The target is a phosphoesterase from the PVC group of bacteria, or possibly one domain of it.

Target sequence: MASSGAALWRDGSPGTSQNRFSDFPDFGIARARRRGESGPMKVGILSDTHNHLRETRKALDALVQNGAQHLVHCGDVGEDVVDLISATCLEHGIEAHIAIGNCDRRPGEEAGFSPQPPKIVRAHAPAFVLAGKTCLAMHGDRPHPLGQALASGTFDYVFTGHTHAPADEHVGSTRLLNPGSAARSRLGPPSVALLDLATDEVAWLLL

Starting nanobody, numbered straight along the chain rather than by an antibody scheme: QVQLQESGGGLVQAGGSLRLSCAASGNTYNLVVMGWYRQAPGKEREFVAAITVNGRARYADSVKGRFTISRDNAKNTVYLQMNSLKPEDTAVYYCASVGQGYWGQGTQVTVSS

The two are predicted to dock like this:
Amino acid sequence: MASSGAALWRDGSPGTSQNRFSDFPDFGIARARRRGESGPMKVGILSDTHNHLRETRKALDALVQNGAQHLVHCGDVGEDVVDLISATCLEHGIEAHIAIGNCDRRPGEEAGFSPQPPKIVRAHAPAFVLAGKTCLAMHGDRPHPLGQALASGTFDYVFTGHTHAPADEHVGSTRLLNPGSAARSRLGPPSVALLDLATDEVAWLLL
Amino acid sequence: QVQLQESGGGLVQAGGSLRLSCAASGNTYNLVVMGWYRQAPGKEREFVAAITVNGRARYADSVKGRFTISRDNAKNTVYLQMNSLKPEDTAVYYCASVGQGYWGQGTQVTVSS
Repeated sequence: MASSGAALWRDGSPGTSQNRFSDFPDFGIARARRRGESGPMKVGILSDTHNHLRETRKALDALVQNGAQHLVHCGDVGEDVVDLISATCLEHGIEAHIAIGNCDRRPGEEAGFSPQPPKIVRAHAPAFVLAGKTCLAMHGDRPHPLGQALASGTFDYVFTGHTHAPADEHVGSTRLLNPGSAARSRLGPPSVALLDLATDEVAWLLL
Repeated sequence: QVQLQESGGGLVQAGGSLRLSCAASGNTYNLVVMGWYRQAPGKEREFVAAITVNGRARYADSVKGRFTISRDNAKNTVYLQMNSLKPEDTAVYYCASVGQGYWGQGTQVTVSS
């Protein structure tokens, strides 16, 4: 079906899986403006894949086909799925942040010494800036860090998982999103979310 | 692994000033939002101020206009300038990576009348 209605970039090019630019071509000096200042960003959000490769490949394909330019995984990923996400990111020229969930390998055992696969930032609660928006991903199984983040009012988005159920809430100035489980949904079919940071629209993709 | 170390606390008279520092070390790549929290005896820990890596700051209402948070990303250090201190500002002040679970050990600030 249709590729997503992905927002046209300011140069008019349709989005592709490789639609990341460091800068525009330089005819000299004057044309490098605006790339990092205003570009739209679609973020694919998934969670709780629990090492289910076939279901996760289906989810990643849906996100990429609908224009995801960055991936966020909210934990309980599974080690083979980490490699799948890395491979998907390499193929399409995108990057991913992966939160560590309660069913994942405990961080203290290998956290400081395990190499990250290409294109992946994996941490207990990675924080990052995308399109000027301050983002935090966490699994959500620990209520105190989530409460701390929400009370601060400094994150535009907090992405969570754990419940295997989609959710979309506003807590003060922060939007709290749970994409549901891409493999093991608790309430209805498996799901992922596609967030357009330029419009704040969320598209829920049922799998 | 991130370690956070506060310094700059102490005893000061009401109306005075103190500057707290928080040095971060270890794997500091993802310290996007850093903040200060405080806990007075017998009370729950409360939010004071936070700052993003791009310099956007927020403050609790009780400290707006008196406290200023800042950060030096090259030094991985966050500061809290506290002016016009009041006895009710007396607390242990904690540096934190907001939402990420890293906390300093705390530094005591005591404001006498």

All structures and binding outcomes here came from computer prediction, and none was measured.

The first candidate changed the starting nanobody, our initial template, from A to V at position 50. This CDR2 alanine only grazed the target's T154. When the mutation was modeled, the complex was severely destabilized, and no reliable binding pose emerged. Valine adds two methyl groups close to the backbone, so there may have been too little room for it.

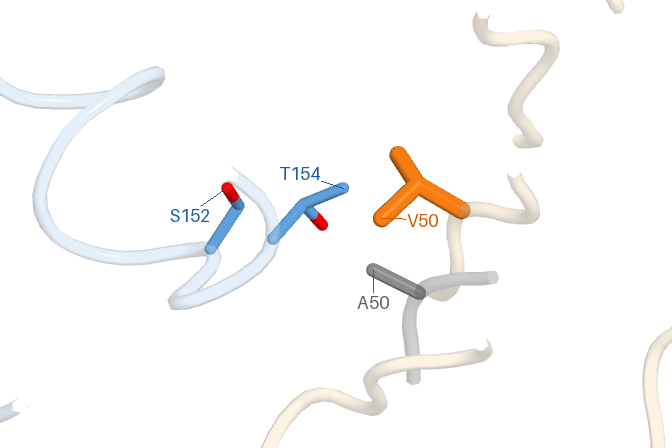
A to V at position 50 near the target's S152 and T154, with the old side chain in gray, the new one in orange and target residues in blue. These views use one predicted model apiece and draw its polar contacts as dashes; the description keeps to bonds found in a majority of the models.

Next came A to W at position 96, in CDR3, where the alanine made slight contact with Q148 on a target helix. Under this variant, the predicted interaction was strongly disfavored, and the nanobody had no dependable placement. Tryptophan is the largest side chain, and it probably crowded a spot where the helix lay close to the binder.

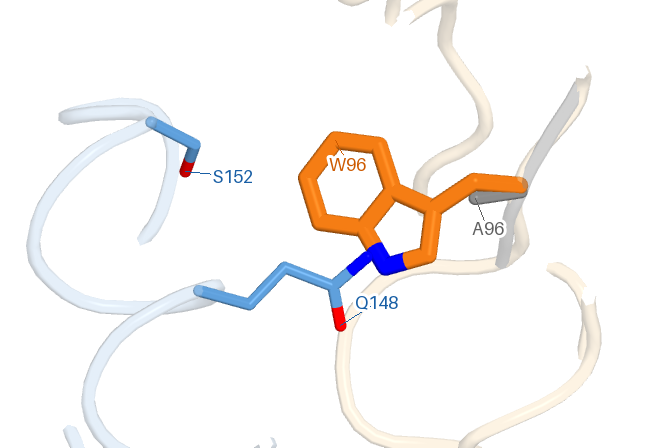
A to W at position 96, overlaid on the template's pose, with the target's Q148 and S152.

In CDR1, a candidate swapped V to H at position 32. The valine rested against A127 and F128 on a target strand. Scored against the template, the variant's predicted binding was far worse, with no trustworthy pose. A compact, greasy side chain suits such nonpolar neighbors, and histidine was likely too large, too polar or both.

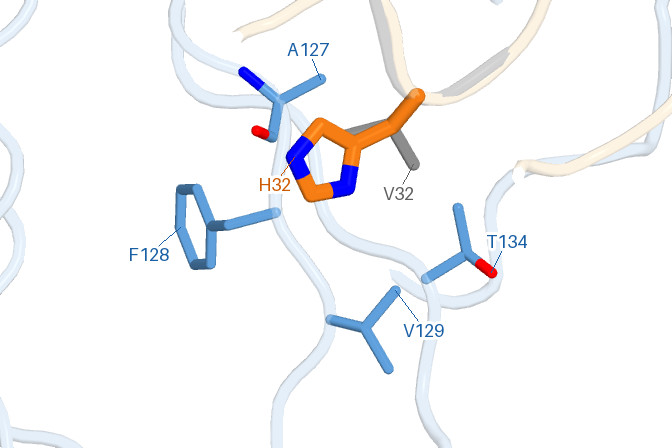
V to H at position 32, overlaid on the template's pose, with the target's A127, F128, V129 and T134.

Nearby was N to S at position 30, whose asparagine brushed the target's V121, A123 and A127. The computed outcome was essentially flat for binding. The pose shifted, and serine kept only a light touch on A127. Those glancing contacts apparently mattered little, and the template kept its asparagine.

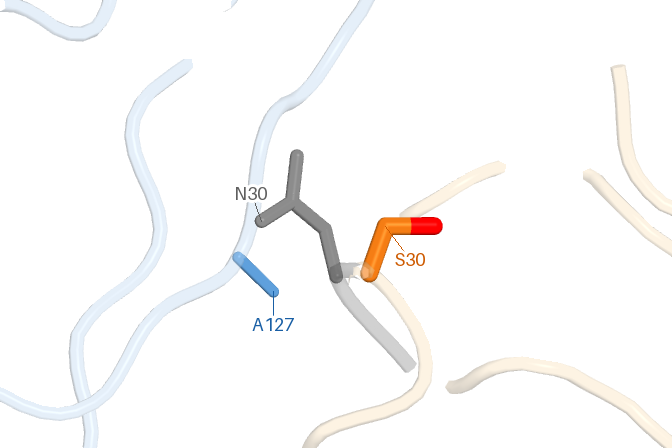
N to S at position 30 beside the target's A127, with the old binder overlaid on the new pose.

Back in CDR3, the mutation was Q to A at position 100. The glutamine lay against the target's A125 and hydrogen-bonded to its backbone. Modeling this change destabilized the complex badly, leaving no credible pose. Alanine has neither the reach nor the amide for that bond, which suggests the glutamine served as an anchor.

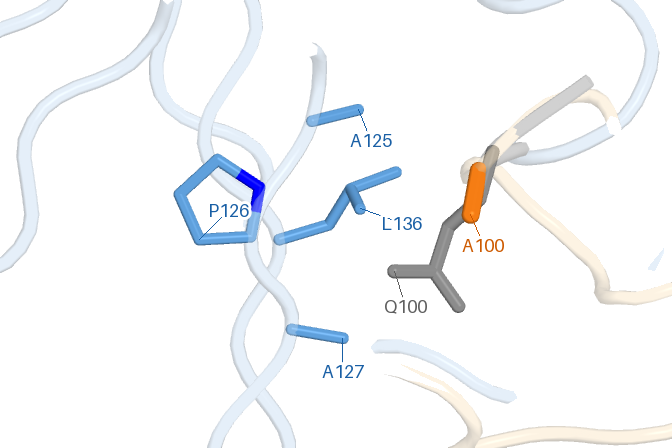
Q to A at position 100, overlaid on the template's pose, with the target's A125, P126, A127 and L136.

Another candidate took R to G at position 56, in CDR2. The arginine formed a salt bridge with the target's D156 and hydrogen bonds to T134 and the backbone of T154. With glycine there, binding was predicted to be heavily disfavored, and no convincing arrangement was found. Arginine's charged tip can engage several oxygen atoms at once, and losing that whole network is the likely cause, though glycine may also have loosened the loop.

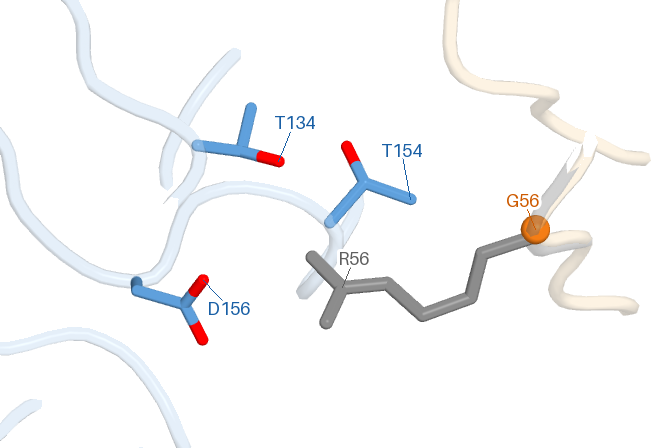
R to G at position 56, overlaid on the template's pose, with the target's T134, T154 and D156.

Then came V to G at position 98, a CDR3 residue nestled against the target's Q148 and F155. Compared with the template, its modeled binding was judged much worse, and the pose could not be pinned down. Removing the valine presumably left a gap beside the phenylalanine ring and made CDR3 floppier.

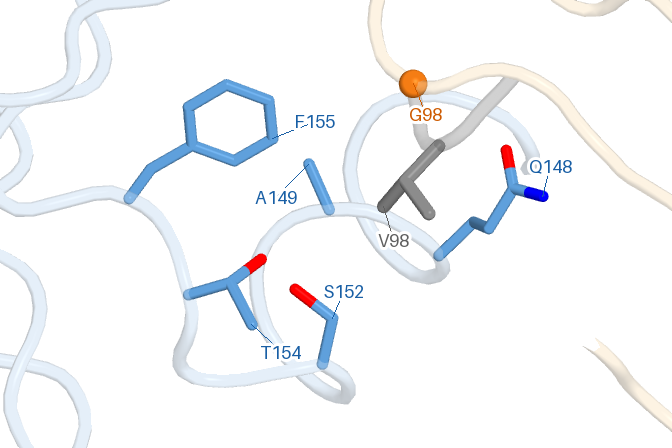
V to G at position 98, overlaid on the template's pose, with the target's Q148, A149, S152, T154 and F155.

The following candidate carried N to L at position 54, in CDR2, where the asparagine just reached the target's V129. The computed result was strongly positive for binding, and this became the template. Leucine settled against V129 and G132, plausibly because a hydrocarbon side chain covers that nonpolar patch better than an amide does.

The pose moved too. The binder's Y37 gained a hydrogen bond to the target's Q148, and its T52 came to rest on T154. Meanwhile, framework residues F47 and W103 lost their packing on the target's S152 and Q148, respectively. Some of the benefit may therefore have come from reseating the whole nanobody.

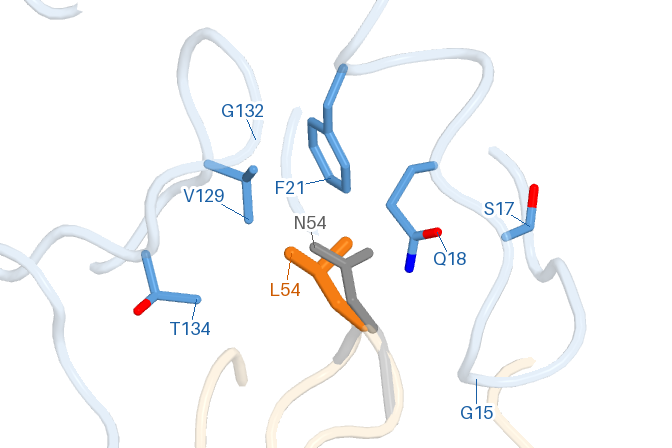
N to L at position 54 with the target's V129, G132 and T134 among the residues drawn, and the old binder overlaid on the new pose.

On the L54 template, a candidate introduced G to D at position 101, a CDR3 site with no consistent target contact. When this was modeled, the stability of the complex was about the same. The pose shifted, but the aspartate found no steady partner either, and the mutation was not kept.

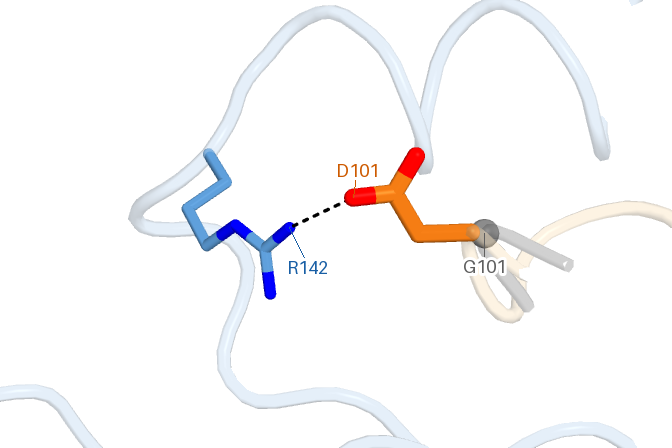
G to D at position 101, shown with the target's R142.

Attention moved to R to H at position 58, in CDR2. In this template the arginine lay against the target's G153. Under the histidine variant, the predicted interaction was disfavored. Histidine packed against S152 and G153, and in the shifted pose the binder's F47 regained its contact with S152, but Y37 lost its hydrogen bond to Q148. The shorter side chain may have drawn the nanobody into a poorer position, so the arginine stayed.

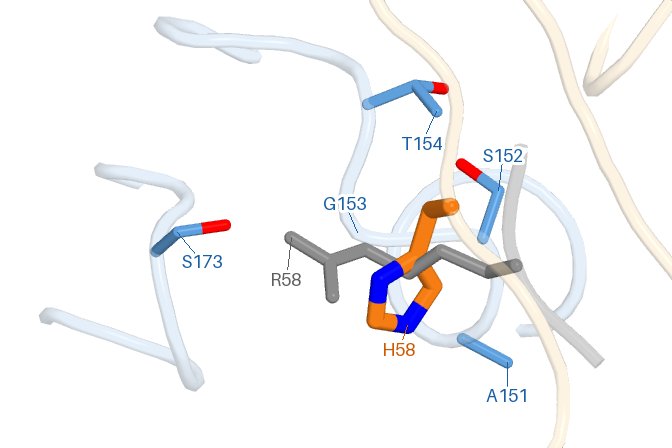
R to H at position 58, with the target's A151, S152, G153, T154 and S173.

In CDR1, N to T at position 27 replaced a residue that had no lasting contact with the target. Set against the template, its predicted binding was roughly equivalent. Threonine stayed clear as well, as might be expected for a polar exchange outside the interface, and the template was unchanged.

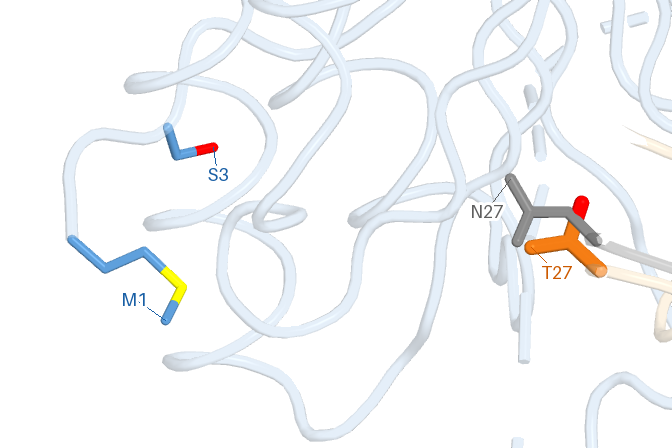
N to T at position 27, shown with the target's M1 and S3.

Two residues along was Y to E at position 29, where the tyrosine leaned on the target's V121. The computed outcome was positive for binding, and E29 joined L54 in the template. Yet glutamate made no steady target contact, and as the pose shifted, the binder's L54 lost its packing on V129. The contacts do not explain this gain, although they suggest the tyrosine's contact was dispensable.

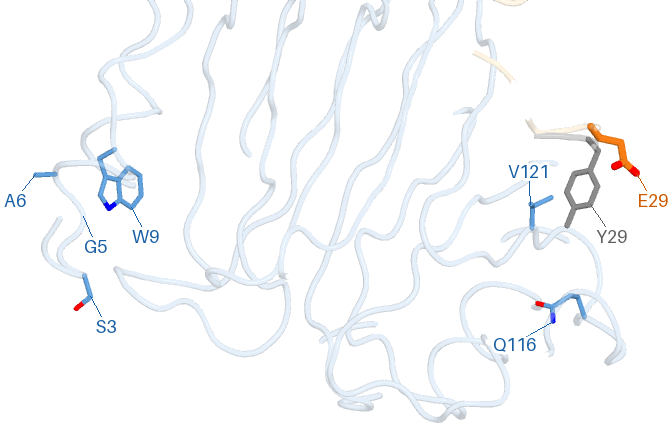
Y to E at position 29, with the target's V121, Q116 and W9 among the residues drawn.

A further candidate made the change Q to E at position 100. Here the glutamine hydrogen-bonded to the backbone of the target's A125 and packed against L136. In the model, this mutation sharply destabilized the complex. Glutamate only skimmed A125, P126 and A127. The binder's Y37, V98 and G99 also lost their existing interactions with the target's Q148, and new contacts from Y37, V98 and W103 to that helix did not compensate.

Glutamate is nearly the same shape as glutamine, but its charged carboxylate cannot donate a hydrogen bond to a backbone carbonyl. Together with the alanine result, this pointed to the amide as the important feature, and Q100 was retained.

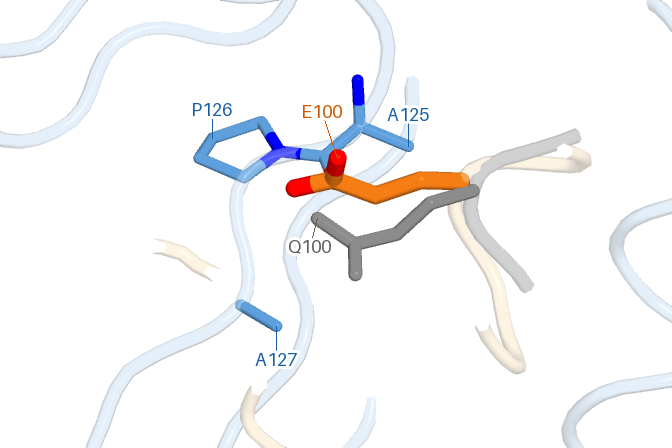
Q to E at position 100 beside the target's A125, P126 and A127, with the old binder overlaid on the new pose.

Next was V to I at position 53, in CDR2, where the valine lightly touched the target's V129. Under this variant, the predicted interaction was largely unaffected. Isoleucine made the same faint contact, so its extra carbon seemed to add little, even though the neighboring L54 packed on V129 again. The template kept valine.

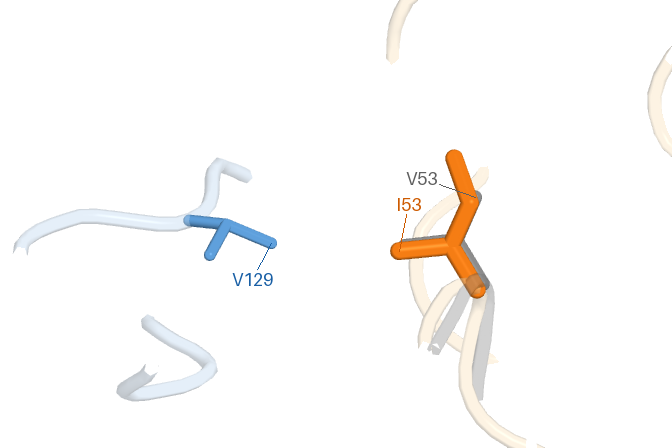
V to I at position 53, next to the target's V129.

G to D at position 101 then returned, now on the template carrying both E29 and L54. The glycine still had no consistent target contact. Scored against that template, the variant's predicted binding was better, and it was kept. Aspartate again had no steady partner, while the binder's L54 recovered its packing on the target's V129. That recovery had also occurred with I53 without a gain, so it is an incomplete explanation. The effect of D101 was probably indirect, and it appeared to depend on the surrounding sequence.

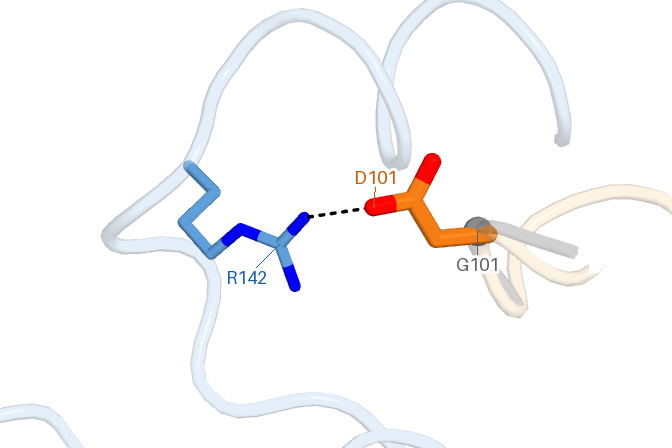
G to D at position 101 on the E29 and L54 template, shown with the target's R142.

The best design overall combined Y to E at position 29, N to L at position 54 and G to D at position 101. It was predicted to bind far better than the starting nanobody, with a confidently modeled interface.

Its sequence: QVQLQESGGGLVQAGGSLRLSCAASGNTENLVVMGWYRQAPGKEREFVAAITVLGRARYADSVKGRFTISRDNAKNTVYLQMNSLKPEDTAVYYCASVGQDYWGQGTQVTVSS

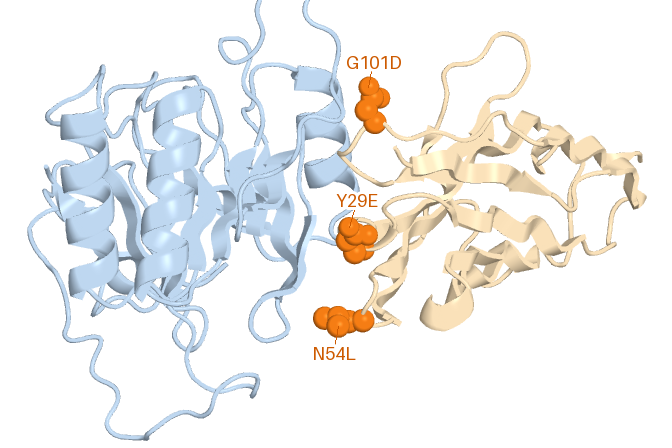
The whole final complex, with the target in pale blue, the binder in pale orange and the side chains that differ from the start as orange spheres.

Against this target, the predictions favor nonpolar side chains of modest size at three binder positions: V32 against the target's A127 and F128, L54 against V129 and G132, and V98 against Q148 and F155. They also favor two polar anchors, an arginine at 56 for the target's D156, T134 and T154, and a glutamine at 100 for the backbone of A125. At binder position 58, beside the target's G153, arginine is preferred to histidine. The binder's V33 and T52 pack around the target's T154, and its Y37 and G99 hydrogen-bond to Q148, though none of these four was mutated.

The predictions argue against adding bulk at binder positions 50 and 96, placing histidine at 32, cutting back the side chains at 56, 98 or 100, and turning the amide at 100 into an acid. Positions 27, 30 and 53 tolerated conservative swaps. Acidic residues at 29 and 101 were favored in the final combination, but neither had a steady partner on the target, so their benefit may not transfer to another binder.